Target, a bacterial ATPase sequence: MNNTELSHLILSDHSRIEAAISTGAAWEVWFQVEFLMLLRAAHLGVAREVPYPPPNQALHLDVLARHNVESYAIEVKVESATNAGNKLLAETRKDIEKIAKYTEPVDARWVVSLAYSDVAKHSLRGFTVQNNGHAIYHESGAIGCMIVTV

Starting minibinder, 93 residues: QRYTDEELLAMLRDKNPDKRSEALEELQRRVEALVAGGSSAQREVVLQGLAYALTYLAVNRDAEDVRAAVWSMIAQLSEEDQSRLADAYLAQD

The two are predicted to dock like this:
Amino acid sequence: MNNTELSHLILSDHSRIEAAISTGAAWEVWFQVEFLMLLRAAHLGVAREVPYPPPNQALHLDVLARHNVESYAIEVKVESATNAGNKLLAETRKDIEKIAKYTEPVDARWVVSLAYSDVAKHSLRGFTVQNNGHAIYHESGAIGCMIVTV
Amino acid sequence: QRYTDEELLAMLRDKNPDKRSEALEELQRRVEALVAGGSSAQREVVLQGLAYALTYLAVNRDAEDVRAAVWSMIAQLSEEDQSRLADAYLAQD
């Protein structure tokens, strides 16, 4: 699986993501469950909250996914009331720094950032343009998805 | 409660859609009771029932009425119980 296939998998679910956002509460935790379901439906093995290797074992990786002989370390950040608008990119940058510390041998390190507000989507697009070799950005409906390869 | 814990969990995995629908209605009533001050035993049954429903939805992506009901129930849970649900779901094979 590559980053474009991951982006398509997530955005194929945009209608349900939009519906979840409209309920307001617990959207971030809901997406953690929904994302696991999307990955399993695509025949990936998944583990959640995986400890980082020493000396960073207090940190936890959101998702470790497996497909055939490949593995992917994934950190996920979703826009919410507490990280709305421009704060989403700021929190995403912290995840980029964090996942670089996941030094276990994997085939990819991805940071996924999901936005629904125009401000947040604009900031993710801008980051993607400035980081074209490492970041991709796609939209479906109201949902913007940036994936950064670290 | 209309069904035993074991009956509810079995009905959620039944091939008959009418039995699954009846089980989802009972699960909804139990979620409401849990939110209103349920016990740890009630929590475990609710989380296991929701994990079974998520496993069903992982295979049946187009079951939008089931998904809407399950989503409404998950949204009522505490953040800690939602995280426990993710663990219970992954424990399914």
């Amino acid at each position: 699986m590559n980053n474009t296939e991951l982006s398509h998998l997530i955005l194929s679910d945009h209608s349900r993501i939009e519906a979840a956002i409209s309920t307001g509460a617990a959207w971030e935790v809901w997406f953690q469950v929904e994302f696991l379901m999307l990955l399993r439906a695509a025949h990936l093995g998944v583990a959640r909250e995986v400890p980082y290797p020493p000396p960073n074992q207090a940190l936890h990786l959101d998702v470790l996914a497996r497909h055939n002989v490949e593995s992917y370390a994934i950190e996920v950040k979703v826009e919410s009331a507490t990280n709305a608008g421009n704060k989403l990119l700021a929190e995403t940058r912290k995840d980029i720094e964090k996942i670089a510390k996941y030094t276990e041998p994997v085939d990819a390190r991805w940071v996924v950032s999901l936005a629904y507000s125009d401000v947040a989507k604009h900031s993710l697009r801008g980051f993607t343009v400035q980081n074209n070799g490492h970041a991709i950005y796609h939209e479906s409906g109201a949902i913007g998805c940036m994936i950064v390869t670290v | 409660q209309r069904y035993t814990d074991e009956e509810l969990l079995a009905m959620l995995r039944d091939k008959n859609p009418d039995k699954r629908s009846e089980a989802l209605e009972e699960l909804q009533r139990r979620v409401e009771a849990l939110v209103a001050g349920g016990s740890s035993a009630q929590r475990e049954v609710v989380l296991q029932g929701l994990a079974y429903a998520l496993t069903y939805l992982a295979v049946n992506r187009d079951a939008e009425d089931v998904r809407a009901a399950v989503w409404s129930m998950i949204a009522q849970l505490s953040e800690e119980d939602q995280s426990r649900l993710a663990d219970a779901y992954l424990a399914q094979d």

The site was a largely helical target surface, with a nonpolar patch (Val29, Trp30, Val33, Leu36, Met37) alongside charged Asp13, Arg16, Glu34 and Arg40, and Arg48 on a strand. Residues mentioned here belong to the target if numbered below 50, and otherwise to the binder. All structures and effects were computed by prediction, not measured. Each variant was made from and compared with the best design so far, the incumbent.

R67Y+W71P replaced binder Arg67, which lay against target Arg16 and formed a salt bridge with Glu34, and Trp71, which touched Ala20 and Trp30. Following these edits, predicted binding was reduced, and both were dropped. The complex could not be modelled reliably; proline may have disrupted the binder's fourth helix.

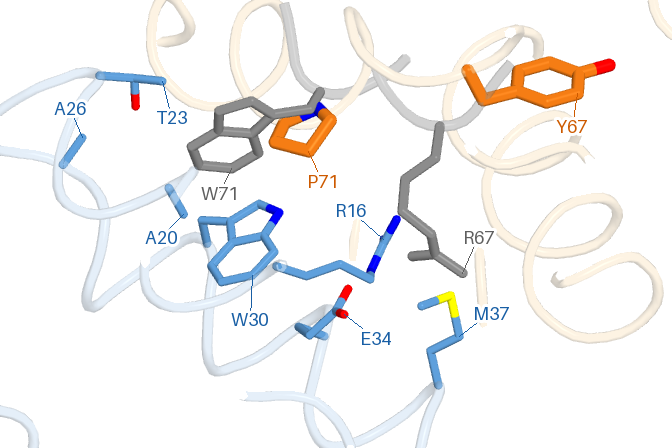
R67Y+W71P near target Arg16, Trp30 and Glu34, with old side chains gray, new ones orange and target residues blue. Here and below, any dashes link polar atoms that lie close in one sampled model; some don't hold up in repeat predictions, and the text doesn't count them.

Y89F removed the hydroxyl of Tyr89, which rested against target Met37 and Arg40 from the fifth helix. The change hurt predicted binding and was discarded. No dependable pose emerged to explain why.

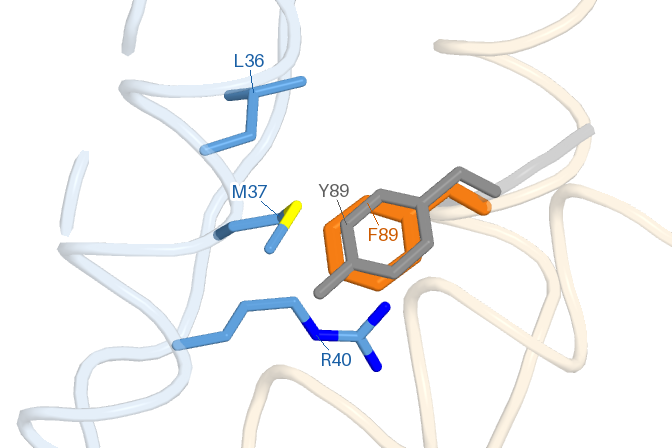
Y89F beside target Leu36, Met37 and Arg40.

L90V shortened neighboring Leu90, which contacted target Leu36, Arg40 and Arg48. When it was introduced, modelled binding stayed about the same, so the starting design remained the incumbent. Val90 lost that packing but made a backbone hydrogen bond to Arg40, while binder Arg61 gained one to Arg16, perhaps compensating.

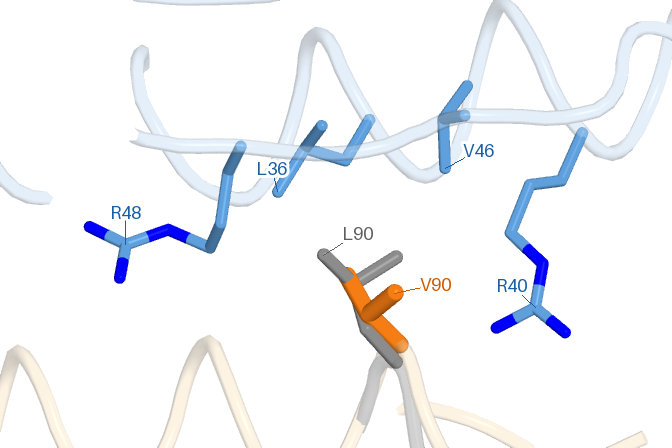
L90V with target Leu36, Arg40, Val46 and Arg48.

R67Y alone replaced the fourth-helix arginine beside target Arg16 and Glu34. After this edit, the binder showed a gain in predicted affinity and became the incumbent. Tyr67 lay against Arg16 and Trp30 and hydrogen-bonded to the latter. Aromatic packing and relief of repulsion from Arg16 probably outweighed the lost salt bridge.

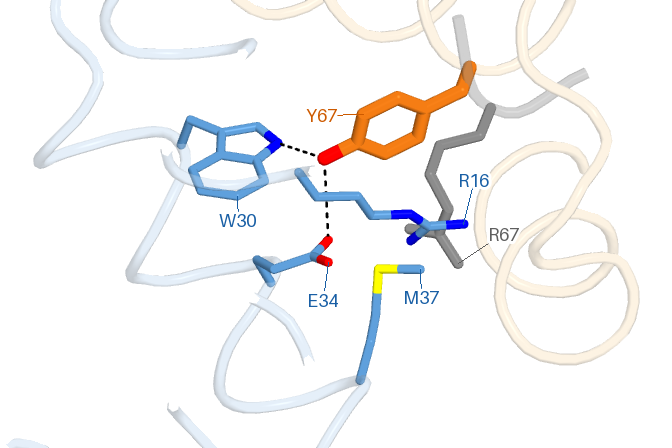
R67Y among target Arg16, Trp30 and Glu34.

Y89F was tried on this incumbent, where Tyr89 touched target Leu36, Met37 and Arg40. The edit weakened predicted affinity and was not kept. Phe89 preserved those contacts and a backbone hydrogen bond to Arg40. Elsewhere, Tyr67 lost its packing against Trp30 and Trp71 gained contact with Glu34, leaving the cause unclear.

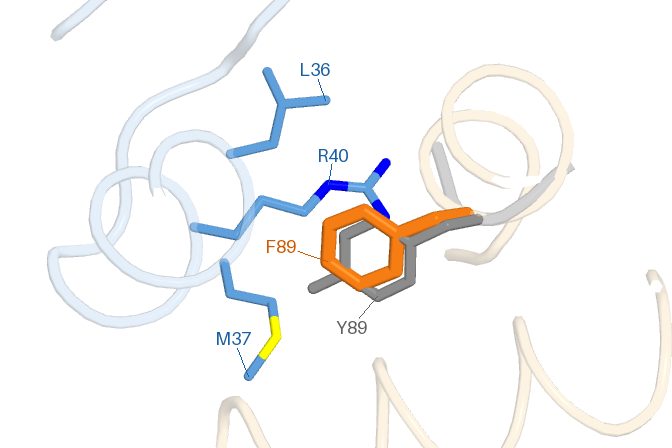
Y89F with target Leu36, Met37 and Arg40.

Y89S removed the ring that met those same three target residues. Following the edit, computed binding was reduced, and tyrosine stayed. Ser89 only grazed Val33, Met37 and Arg40, and was probably too small and polar to cover this surface. Binder Arg61 also lost its salt bridge to Asp13.

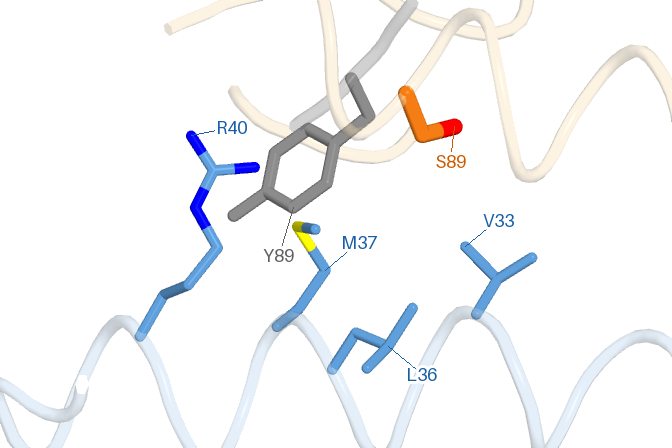
Y89S near target Val33, Leu36, Met37 and Arg40.

A86W+D87Q altered two fifth-helix partners of target Arg48: Ala86, which sat against it, and Asp87, which paired with its charge. The change hurt predicted binding severely and was rejected. No reliable pose was obtained. Crowding by tryptophan or loss of the salt bridge could have been responsible, but neither was tested alone.

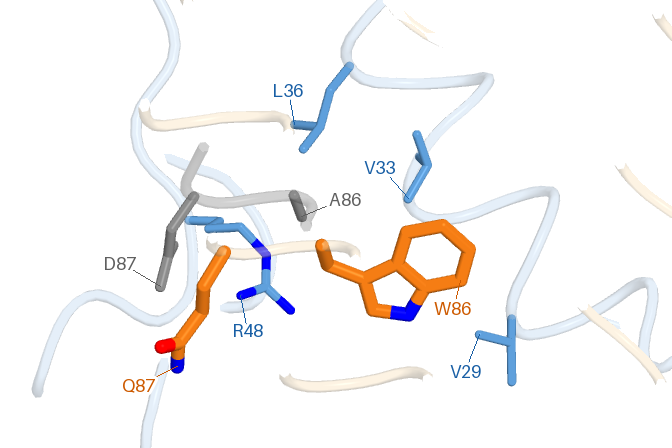
A86W+D87Q near target Val33, Leu36 and Arg48.

Q82V replaced Gln82, which touched target Val29 from the fifth helix. With valine introduced, modelled binding improved, and the edit was carried forward. Val82 met the same partner, so the benefit plausibly came from matching one small nonpolar side chain with another.

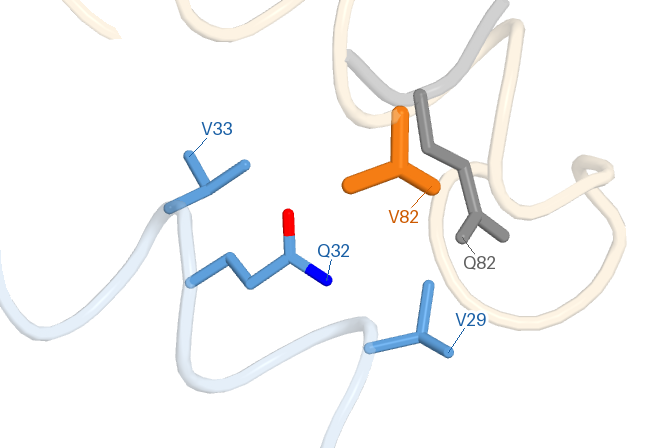
Q82V beside target Val29, Gln32 and Val33.

Y89F+L90V changed Tyr89, against target Leu36, Met37 and Arg40, and Leu90, against Leu36, Arg40, Val46 and Arg48. After the pair, the binder showed higher predicted affinity than the incumbent and replaced it. Phe89 kept its partners, while Val90 exchanged packing against Arg40 for a backbone hydrogen bond. Binder Glu64 gained a salt bridge to Arg16 and Arg61 reached Ala41, although Leu54 and Ile74 lost some packing. Since neither edit had helped alone, they may have let the helix settle differently together, or depended on the edits already adopted.

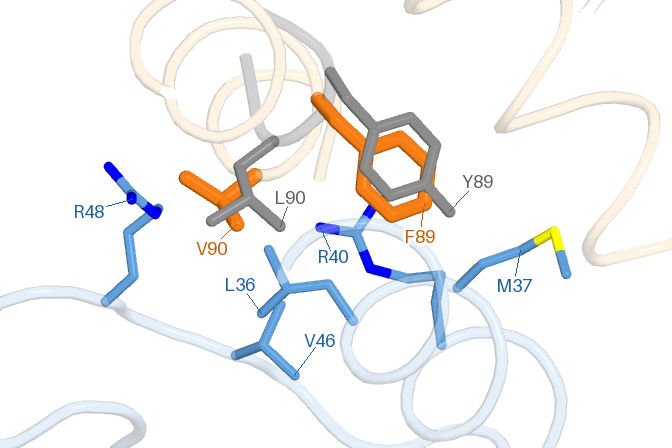
Y89F+L90V with target Leu36, Met37, Arg40, Val46 and Arg48.

Y67R+V82Q restored the starting residues in place of Tyr67, now against target Arg16 and hydrogen-bonded to Glu34, and Val82, against Val29. The reversal greatly weakened predicted affinity and was discarded. Arg67 regained its salt bridge to Glu34 but again approached positive Arg16. Gln82 still touched Val29, whereas binder Glu79 no longer did. Charge repulsion and a poorer nonpolar match probably both contributed, consistent with the single edits.

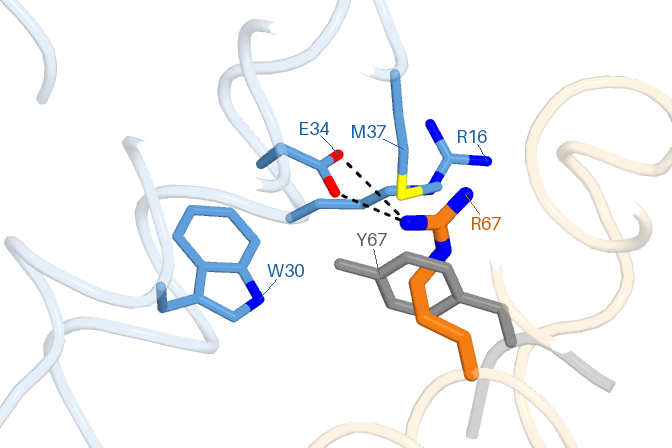
Y67R among target Arg16, Trp30 and Glu34.

R61D reversed the charge of loop residue Arg61, which formed a salt bridge with target Asp13, a hydrogen bond to Ser12 and a backbone hydrogen bond to Arg16, and touched Ala41. Following the edit, predicted binding was sharply reduced, and arginine was retained. The variant could not be placed with confidence. Aspartate would presumably have been repelled by Asp13 and lacked arginine's reach.

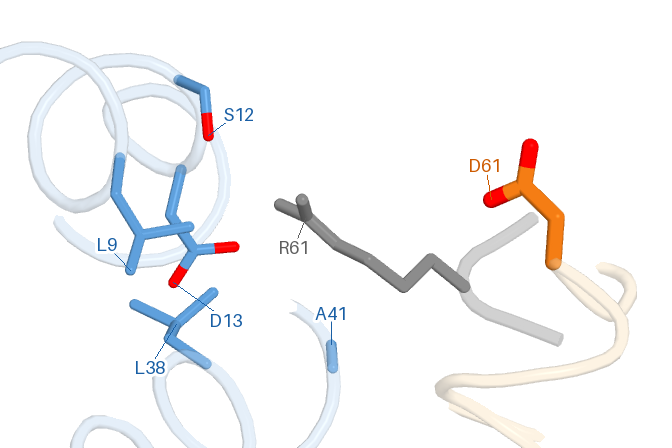
R61D laid onto the incumbent's pose, near target Ser12, Asp13 and Ala41.

Y67L+I74Y changed Tyr67, the partner of target Arg16 and Glu34, and Ile74, which only brushed Val33 from the same helix. The change hurt modelled binding badly and was dropped. Leu67 still met Arg16 but not Glu34, and Tyr74 lay against Trp30 and Val33. Polar links from binder Arg61 and Glu64 to Arg16, and from Ser83 to Arg48, disappeared. The added packing apparently could not offset these losses, though neither edit was isolated.

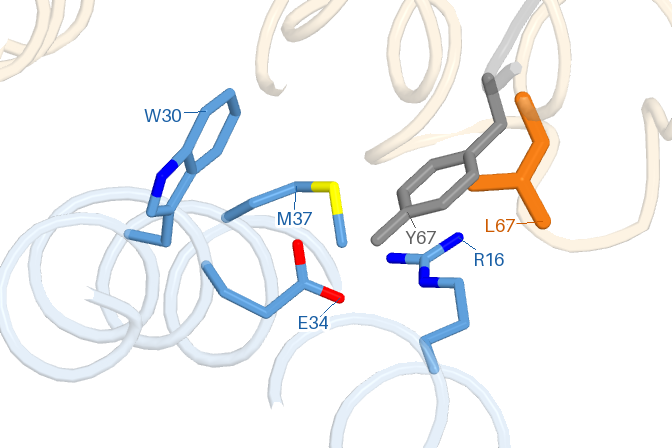
Y67L with target Arg16, Trp30 and Glu34.

T55D replaced Thr55, a third-helix residue without steady target contact. When aspartate was introduced, predicted binding improved, and the variant became the incumbent. Asp55 formed a salt bridge with target Arg40, which probably more than repaid the loss of Val90's backbone hydrogen bond to that residue.

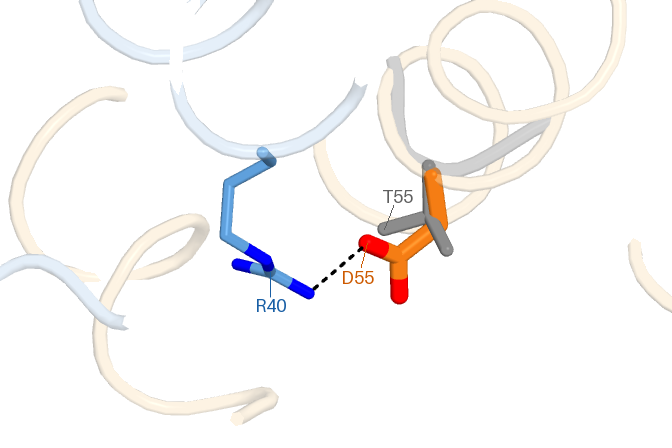
T55D beside target Arg40.

R61M+S83Q replaced Arg61, with its links to target Ser12 and Asp13, and Ser83, which made a backbone hydrogen bond to Arg48. After these edits, the binder showed a large loss in predicted affinity, and the incumbent stood. Met61 kept the backbone bond to Arg16 and touched Met37 and Ala41, but lost Ser12 and Asp13. Gln83 scarcely reached Gln32 and Arg48, and Glu64 lost its salt bridge. Missing polar contacts were the likely cause, though each edit's share was unknown.

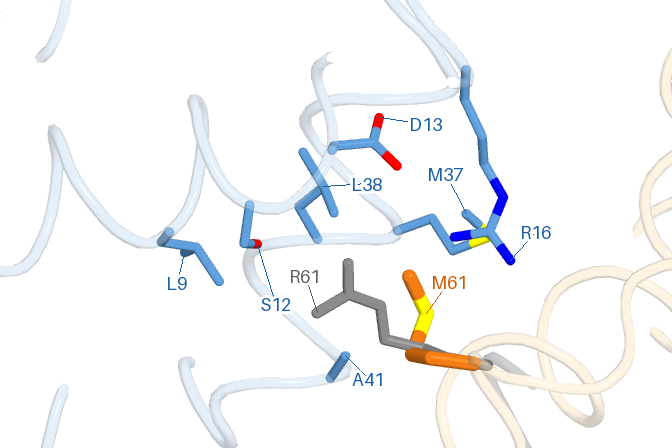
R61M near target Ser12, Asp13, Arg16, Met37 and Ala41.

V82W enlarged the valine resting on target Val29. The edit markedly weakened computed affinity and was rejected. Trp82 reached both Val29 and Trp30, but binder Leu54 lost contact with Val33, suggesting that the bulky ring disturbed the fit elsewhere.

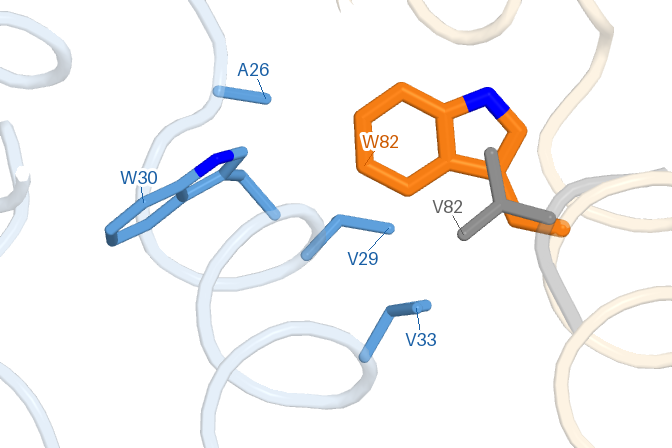
V82W with target Val29, Trp30 and Val33.

W71A truncated Trp71, which lay across target Trp30, Val33 and Glu34 and hydrogen-bonded to Glu34. Following the edit, predicted binding was greatly reduced, and tryptophan was kept. Ala71 made only glancing contact with Trp30, and Glu64 lost its salt bridge to Arg16. New packing by binder Leu57 and Ile74 apparently could not replace the broad indole ring and its hydrogen bond.

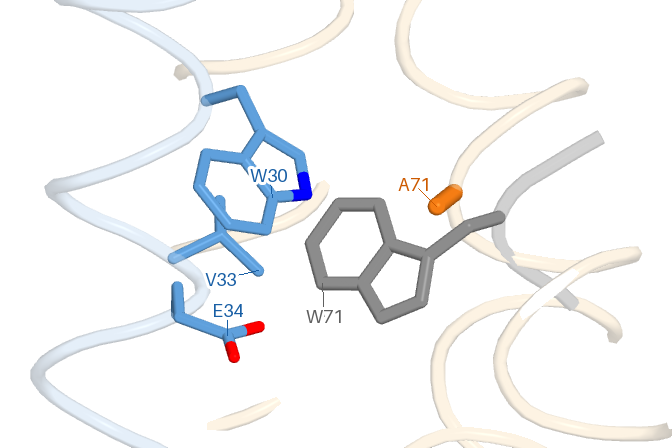
W71A beside target Trp30, Val33 and Glu34.

The best design, predicted to bind far better than the start and with a confidently modelled interface, carried T55D+R67Y+Q82V+Y89F+L90V: QRYTDEELLAMLRDKNPDKRSEALEELQRRVEALVAGGSSAQREVVLQGLAYALDYLAVNRDAEDVYAAVWSMIAQLSEEDVSRLADAFVAQD

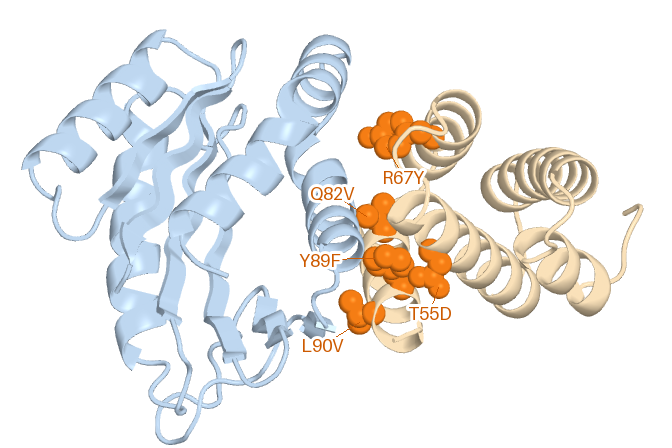
The final complex, with the target pale blue, the binder pale orange and side chains differing from the start as orange spheres.

Overall, the predictions favored aromatic residues able to hydrogen-bond to target Glu34: binder Trp71 across Trp30 and Val33, and uncharged Tyr67 beside Arg16. They favored compact, nonpolar Val82 against Val29, and a ring at position 89 over Leu36 and Met37, with phenylalanine preferred only in the variant that also carried Val90. Around this core, the best model paired binder Arg61 with target Asp13, Asp55 with Arg40, Glu64 with Arg16 and Asp87 with Arg48, although only the first two were probed by single edits. The predictions disfavored arginine at 67, aspartate at 61, bulk at 82 and small side chains at 71 or 89. Proline at 71 and tryptophan at 86 also appeared worth avoiding, though each was tried only alongside another edit.